Designing a minibinder against a Synechococcus hydrolase-like domain

This site posed the problem of satisfying two kinds of chemistry at once. It offered a β-strand whose backbone needed hydrogen-bond partners, flanked by largely nonpolar helical surfaces with charged side chains at the rim. The target was a KANL3/Tex30 alpha/beta hydrolase-like domain-containing protein from an unclassified Synechococcus, and the binder had 93 residues. All structures here were modelled, so every effect on binding should be read as a prediction and not a measurement.

Target sequence: MPVLQEAFRQQARLEQTEHPDRPLFIGGKSMGGRAASLLADELTASDGVRGCLCLGYPFHPPGKPLQLRTEHLSALQTSTLILQGERDTFGRREEVETYSLSPQVQLRWIPSGDHSFKPTRSSGLSEAENWATAVALSDQFLRQLLSG

Starting binder sequence: MKILFFFNSDDNNNDGFPLLFDLLDSVERIIKKVKKLKDKIKKKGGSMEFKITEDGKTYRVRAFKDDGMTLIIVQTENGTVFIDMDDDDDDDD

This is the structural model for those sequences.
């Protein structure tokens, strides 16, 4: 949506202006993560965005695996972490591992997780454990970018 | 529904993404509160600002409603979350 994209651009400018000494990161959940990733290279150039975090990237609509939303990801220059549940119907592990993505895109898997990172009962994992994993992986990504 | 965020990190108090994930969890409850107010407010265009307290934390929330589009902006010290609430299943395609 053009209105949402413009609001997001204006906020990036505001964040950079108000906190110029703080590293700026963008991201989103599901389609919000896709929207952030579509703007990431622009906002890196214009406002110094250091990285992008996608929580459950919607690689394709469920049941439509050939309608890929990956074209921009293959050329993405902004350091990006995608956290994806292994059983996510928007992009399961076995499907997504066949894709050609930019070297700047890190793909990390939430074990047994669906689109909300909820694991199967048989996995022995809890939803809380999977979210703790997501937090730890995000923190590692952030710290790597801050140390570089 | 699309959720986007900006997040900045303070090197001295590196609370990082754990704070973001706590905020995202609170945003689900904030969304529920905003949805309950949507019909009561019944305003035409423009913006609204209010505060929501959740688990002892206070969040500054702005809502923009314009011709079937509702955009919620939740501001905190370390980040801002954008929530596009307009939709239904069509926007997830």
């Amino acid at each position: 949506m053009p209105v949402l994209q413009e609001a997001f651009r204006q906020q990036a400018r505001l964040e950079q202006t108000e906190h110029p000494d703080r590293p700026l990161f963008i991201g989103g959940k599901s389609m919000g993560g896709r929207a952030a990733s579509l703007l990431a290279d622009e906002l890196t150039a214009s406002d110094g965005v250091r990285g992008c975090l996608c929580l459950g990237y919607p690689f394709h609509p469920p049941g439509k695996p050939l309608q890929l939303r990956t074209e921009h990801l293959s050329a993405l220059q902004t350091s990006t972490l995608i956290l994806q549940g292994e059983r996510d119907t928007f992009g399961r592990r076995e499907e997504v591992e066949t894709y050609s993505l930019s070297p700047q895109v890190q793909l990390r898997w939430i074990p047994s997780g669906d689109h909300s990172f909820k694991p199967t009962r048989s996995s022995g994992l809890s939803e809380a454990e999977n979210w703790a994993t997501a937090v730890a992986l995000s923190d590692q990504f952030l710290r790597q970018l801050l140390s570089g | 529904m699309k959720i986007l965020f900006f997040f900045n990190s303070d090197d001295n108090n590196n609370d990082g993404f754990p704070l973001l994930f706590d905020l995202l969890d609170s945003v689900e409850r904030i969304i529920k509160k905003v949805k309950k107010l949507k019909d009561k407010i019944k305003k035409k265009g423009g913006s609204m600002e209010f505060k929501i307290t959740e688990d002892g934390k206070t969040y500054r929330v702005r809502a923009f409603k314009d011709d079937g589009m509702t955009l919620i902006i939740v501001q905190t010290e370390n980040g801002t979350v954008f929530i596009d609430m307009d939709d239904d299943d069509d926007d997830d395609d």

In the starting model, the binder's first strand paired with the target strand around Phe25 to Lys29. The binder's first helix lay against the target helix running from Trp131 to Leu146, and its fourth and fifth strands faced the target's N-terminal helix. Each design below was compared with its parent, the best design up to that point.

1. Mutating glutamate 28 to alanine, in the binder's first helix, was computed to be unfavorable, and the parent was kept. Neither side chain made steady contact with the target. Elsewhere, binder Asn8 lost its hydrogen bond to target Arg22, but the contacts did not show how the mutation caused this.

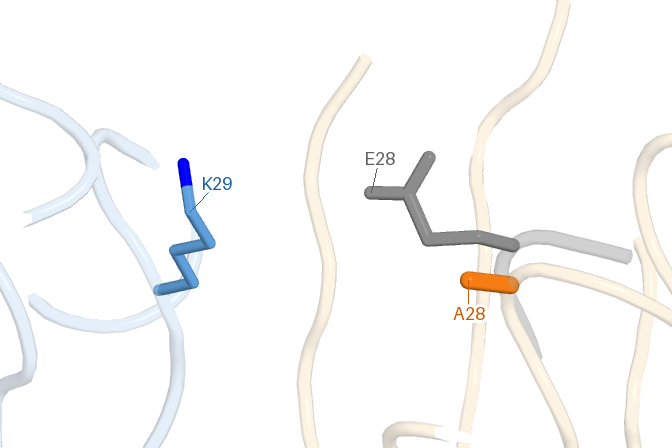
Glutamate 28 to alanine near target Lys29, with the old side chain gray, the new one orange and target residues blue. Only one of the repeated predictions is pictured each time, with dashes for its possible hydrogen bonds; the text counts only contacts that most of the models share.

2. Isoleucine 3 to leucine, methionine 69 to valine and phenylalanine 82 to leucine were together predicted to be tolerated, scoring about level with the parent, which stayed. In the first strand, Leu3 kept the backbone hydrogen bond to target Lys29 but no longer packed against it. Val69, in the fourth strand, still touched target Val3. Leu82, in the fifth, covered target Leu4, Ala7 and Phe8, giving up only Gln11. These conservative swaps apparently preserved the nonpolar contacts that mattered.

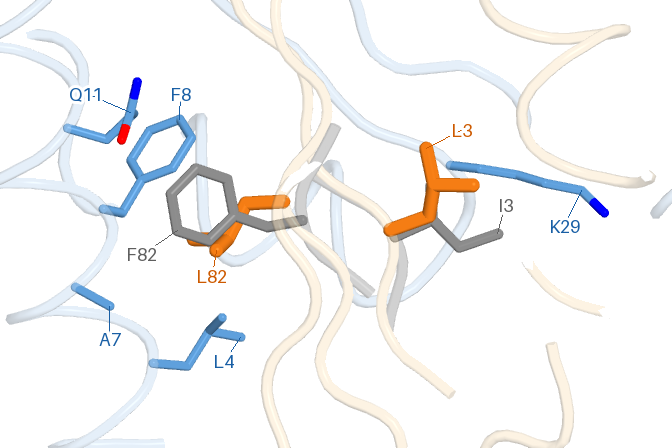
Phenylalanine 82 to leucine and isoleucine 3 to leucine, with target Leu4, Ala7, Phe8, Gln11 and Lys29.

3. With phenylalanine 5 to tyrosine, asparagine 14 to glutamate and glutamine 75 to tyrosine, the modelled interaction got weaker, and the design was dropped. Binder Phe5 had rested on target Ile26, Gly27, Gly28, Leu53 and Leu55, with a backbone bond to Gly27. The pose shifted, and Tyr5 instead hydrogen-bonded to the backbone of target Phe8 and Ala12. Tyr75, in the fourth strand, gained a hydrogen bond to target Gln11, while the loop residue Glu14 only grazed target Arg143. The new polar contacts seemingly did not repay the disrupted strand pairing.

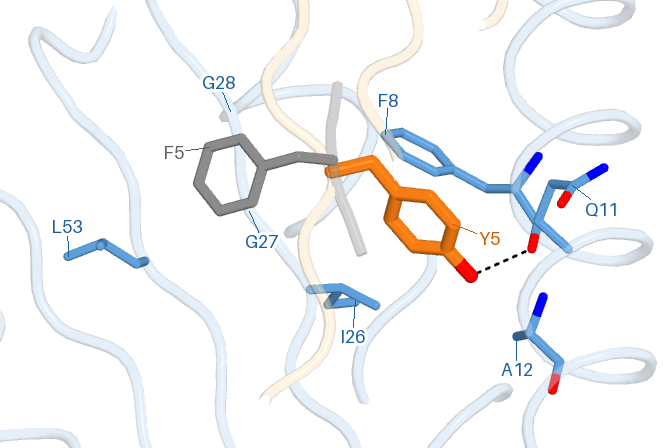
Phenylalanine 5 to tyrosine, with target Phe8, Gln11, Ala12, Ile26, Gly27, Gly28 and Leu53.

4. A design combining phenylalanine 6 to aspartate, aspartate 11 to serine, asparagine 14 to aspartate and arginine 60 to threonine was inferior by the score and was set aside. Binder Phe6 had sat among target Phe8, Gln11, Ala12, Glu15, Leu24 and Ile26. In a shifted pose, Asp6 formed a salt bridge with target Arg22 but lay near the like charge of Glu15. Ser11, Asp14 and Thr60 made no lasting contact. Replacing a packed ring with a carboxylate was a plausible cause, though it was not tested alone.

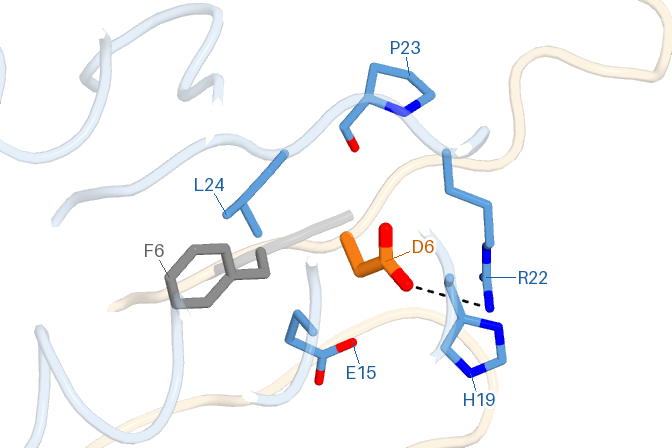
Phenylalanine 6 to aspartate, with the old binder laid onto the new pose beside target Glu15, His19, Arg22, Pro23 and Leu24.

5. Phenylalanine 5 to tyrosine on its own was predicted to be damaging, so the parent remained. The pose moved again, leaving Tyr5 against only target Gly27, and the backbone bonds to target Gly27 and Lys29 disappeared. The sole chemical difference was a hydroxyl group, which suggested that the surface by target Leu53 and Leu55 had no room or polar partner for it. This mutation could also have accounted for the decline in design 3.

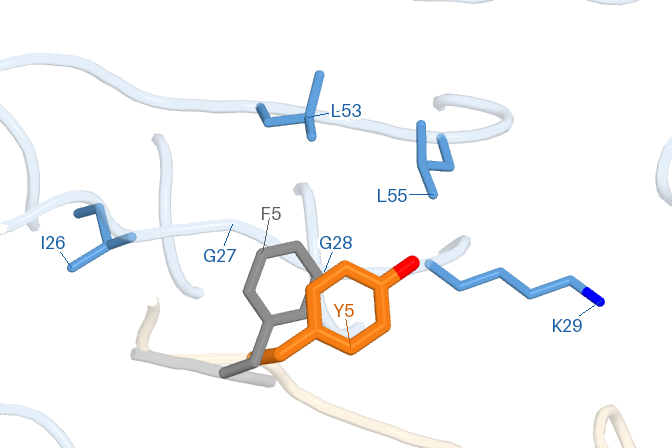
Phenylalanine 5 to tyrosine, with target Ile26, Gly27, Gly28, Lys29, Leu53 and Leu55.

6. Leucine 4 to phenylalanine, phenylalanine 7 to methionine, aspartate 10 to arginine and methionine 69 to glutamine were jointly computed to be unfavorable and were not retained. Binder Phe4 kept most of the leucine's contacts but lost target Ala36, while Met7 added packing on target Phe25 and Leu142. The loop residue Arg10 brought a positive charge close to target Arg22, and polar Gln69 let go of target Val3. Either of these last changes could have outweighed the added packing.

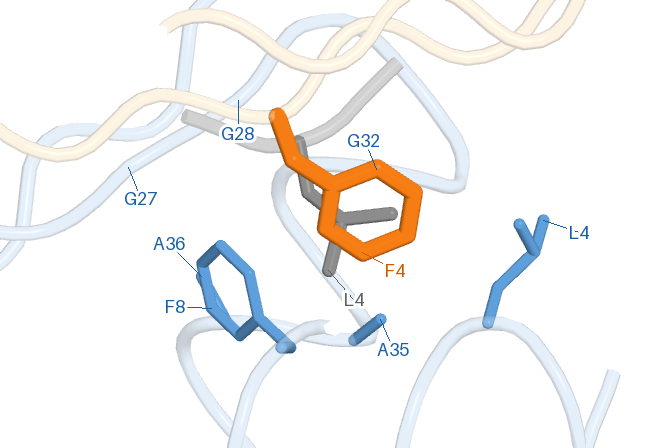
Leucine 4 to phenylalanine, with target Leu4, Phe8, Gly27, Gly28, Gly32, Ala35 and Ala36.

7. The modelled interaction also weakened with isoleucine 3 to methionine, serine 9 to phenylalanine and phenylalanine 21 to glutamate, and the parent stood. Met3 preserved the backbone bond to target Lys29. Phe9, just past the first strand, reached target Leu142 and Leu146 but lost the backbone bond to Pro23. In the binder's first helix, Phe21 had covered target Leu55, Trp131, Ala134, Val135 and Ser138, whereas Glu21 held none of them. A charge probably suited that mostly nonpolar patch poorly.

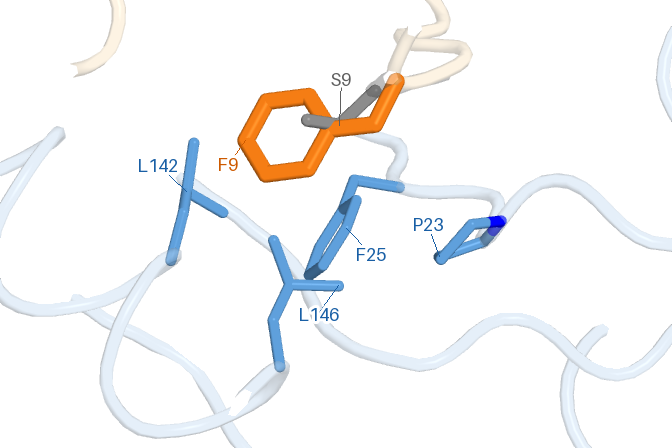
Serine 9 to phenylalanine, with target Pro23, Phe25, Leu142 and Leu146.

8. Changing phenylalanine 82 to threonine was predicted to be severely damaging and was rejected. The ring had spanned target Leu4, Ala7, Phe8 and Gln11, and without it no reliable binding pose emerged. A small, partly polar side chain presumably could not cover this face of the helix.

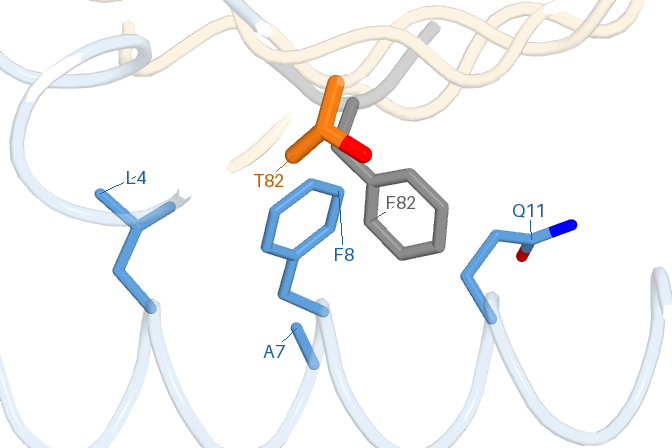
Phenylalanine 82 to threonine, with target Leu4, Ala7, Phe8 and Gln11.

9. The design carrying leucine 4 to glutamate was far inferior by the score and was discarded. The binder's leucine had nestled among target Leu4, Phe8, Gly32, Ala35 and Ala36, but the mutant could not be placed with confidence. The likely reason was the cost of stripping water from a carboxylate in a pocket with no compensating charge.

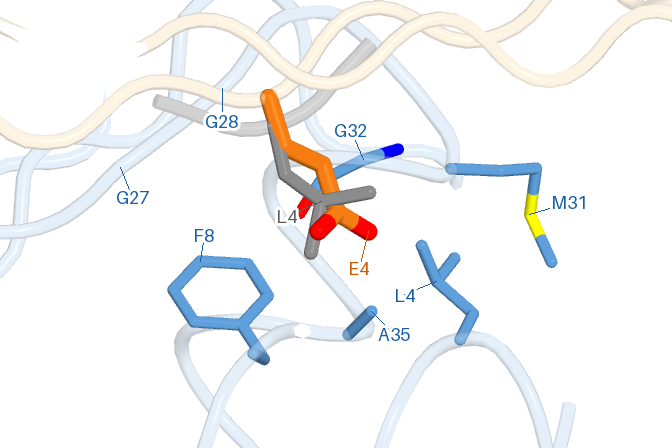
Leucine 4 to glutamate, with target Leu4, Phe8, Gly27, Gly28, Met31, Gly32 and Ala35.

10. Phenylalanine 82 to valine was computed to be strongly unfavorable, leaving the parent in place. As with threonine, the model settled on no trustworthy pose. Valine is nonpolar, so polarity alone could not explain both results. Since leucine had been tolerated in design 2, the position seemed to need a longer side chain, perhaps one without β-branching, to reach the target helix.

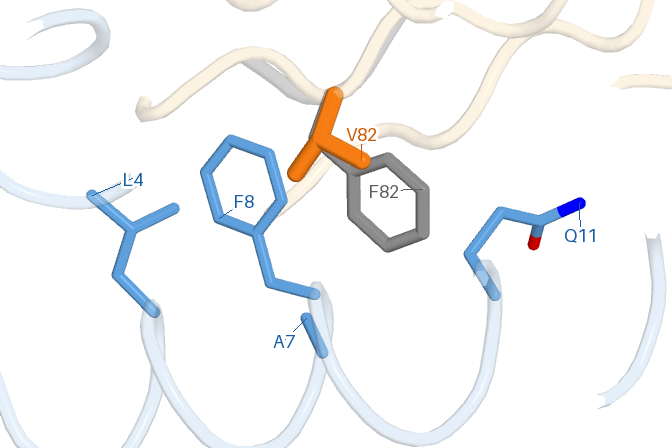
Phenylalanine 82 to valine, with target Leu4, Ala7, Phe8 and Gln11.

11. Phenylalanine 21 to leucine, arginine 62 to histidine, phenylalanine 82 to alanine and aspartate 93 to proline made the modelled interaction much weaker, and none was kept. The pose was too uncertain to assign contacts. In the parent, binder Arg62 and Asp93 had only brushed the target, while both phenylalanines were well packed. Ala82 was the leading suspect, given the other small residues tried there, but it was not isolated.

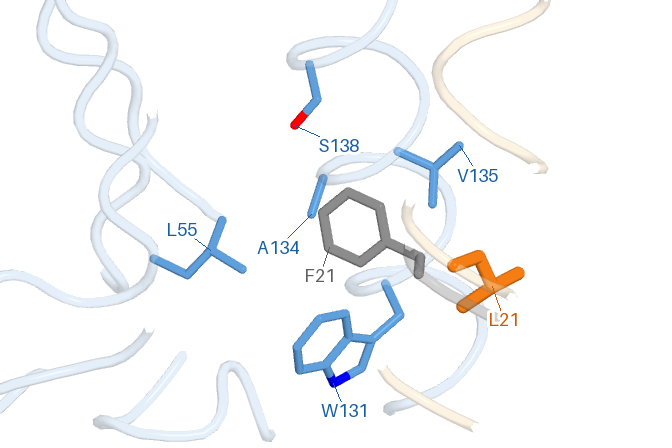
Phenylalanine 21 to leucine, with the variant laid onto the earlier design's pose beside target Leu55, Trp131, Ala134, Val135 and Ser138.

12. Phenylalanine 7 to isoleucine, asparagine 8 to lysine and serine 9 to leucine were predicted to be advantageous, and this design became the parent. Ile7 kept the backbone bond to target Phe25 and added packing on Leu142. Where Asn8 had hydrogen-bonded to target Glu15 and Arg22, Lys8 formed a salt bridge with Glu15 and lay along His19, Arg22 and Leu24. Leu9 reached target Phe25, Leu142 and Leu146 and, unlike Phe9 in design 7, retained the backbone bond to Pro23. The gain probably came from adding complementary side chains to an intact strand pairing, although their shares could not be separated.

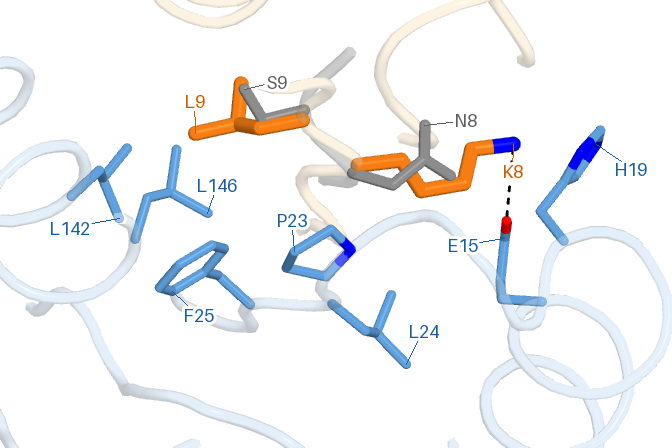
Asparagine 8 to lysine and serine 9 to leucine, with target Glu15, His19, Pro23, Leu24, Phe25, Leu142 and Leu146.

13. Phenylalanine 6 to isoleucine, phenylalanine 21 to leucine and glutamine 75 to glutamate were computed to be roughly neutral and were not carried forward. Ile6 held target Phe8, Gln11 and Ala12 but lost Glu15, Leu24 and Ile26. Leu21 kept only target Val135, and position 75 still just skimmed target Gln11. That so much packing could go at little cost suggested that nonpolar character mattered more than a ring at binder positions 6 and 21.

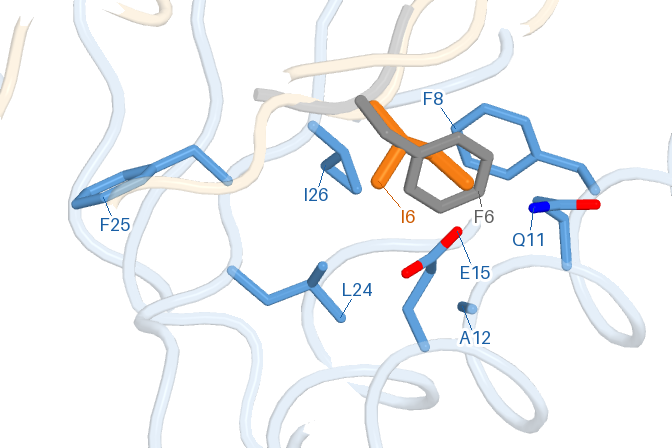
Phenylalanine 6 to isoleucine, with target Phe8, Gln11, Ala12, Glu15, Leu24, Phe25 and Ile26.

14. The design with methionine 69 to valine, leucine 71 to phenylalanine, isoleucine 73 to leucine and aspartate 92 to phenylalanine was superior by the score and replaced the parent. Along the fourth strand, Val69 stayed on target Val3, Phe71 turned a glancing contact into packing on target Val3, Leu4 and Ala7, and Leu73 newly reached target Gln11. Near the binder's C-terminus, Phe92 met target Met31. Fuller coverage of the target's N-terminal helix was a reasonable explanation, though no single mutation could be credited.

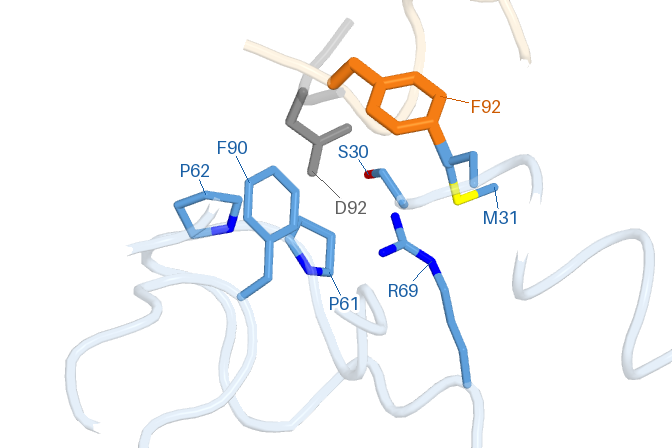
Aspartate 92 to phenylalanine, with target Ser30, Met31, Pro61, Pro62, Arg69 and Phe90.

15. Phenylalanine 17 to valine, in the binder's first helix, was computed to be favorable and was adopted. The ring had touched target Leu53, Val135, Ser138 and Leu142, whereas Val17 touched Ser138 and Asp139. Trading away nonpolar contacts did not explain an improvement. The smaller side chain may have let the helices sit together more comfortably, but this remained conjecture.

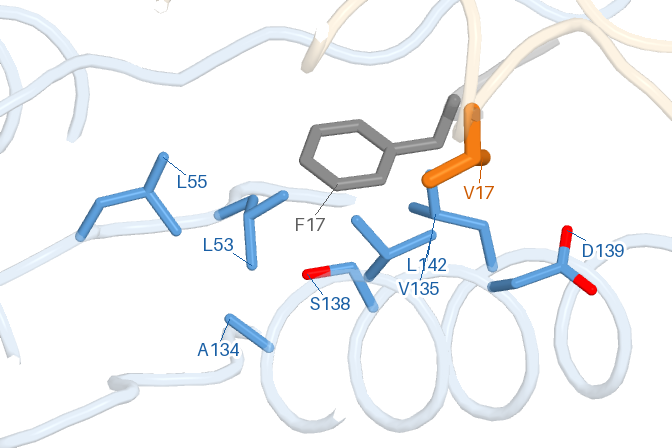
Phenylalanine 17 to valine, with target Leu53, Leu55, Ala134, Val135, Ser138, Asp139 and Leu142.

The best design overall was design 15, which also carried the mutations of designs 12 and 14. It was far superior to the start by the score, and its interface was predicted with confidence.

Final binder sequence: MKILFFIKLDDNNNDGVPLLFDLLDSVERIIKKVKKLKDKIKKKGGSMEFKITEDGKTYRVRAFKDDGVTFILVQTENGTVFIDMDDDDDDFD

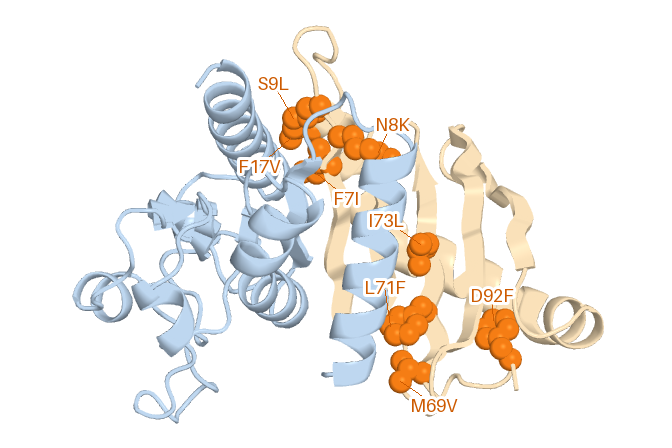
The final complex, with the target pale blue, the binder pale orange and side chains that differ from the start as orange spheres.

The predictions favored a binder whose first strand and following loop stayed paired with target Pro23, Phe25, Gly27 and Lys29. The clearest side-chain preferences were binder Leu4 in the nonpolar pocket by target Phe8 and Ala35, Phe5 against target Leu53 and Leu55, and phenylalanine or leucine at position 82 against the N-terminal helix. Binder positions 6 and 21 accepted either aromatic or aliphatic residues, and valine was preferred to phenylalanine at 17. As groups, the models also favored Ile7 and Leu9 by target Leu142 with Lys8 facing target Glu15, and Val69, Phe71 and Leu73 along the N-terminal helix with Phe92 in the tail.

The predictions argued against a carboxylate at binder position 4, tyrosine at 5, small side chains at 82 and, for unclear reasons, alanine at 28. Less certainly, because these changes came with others, they disfavored acidic residues at 6 or 21, glutamine at 69 and arginine at 10 beside target Arg22.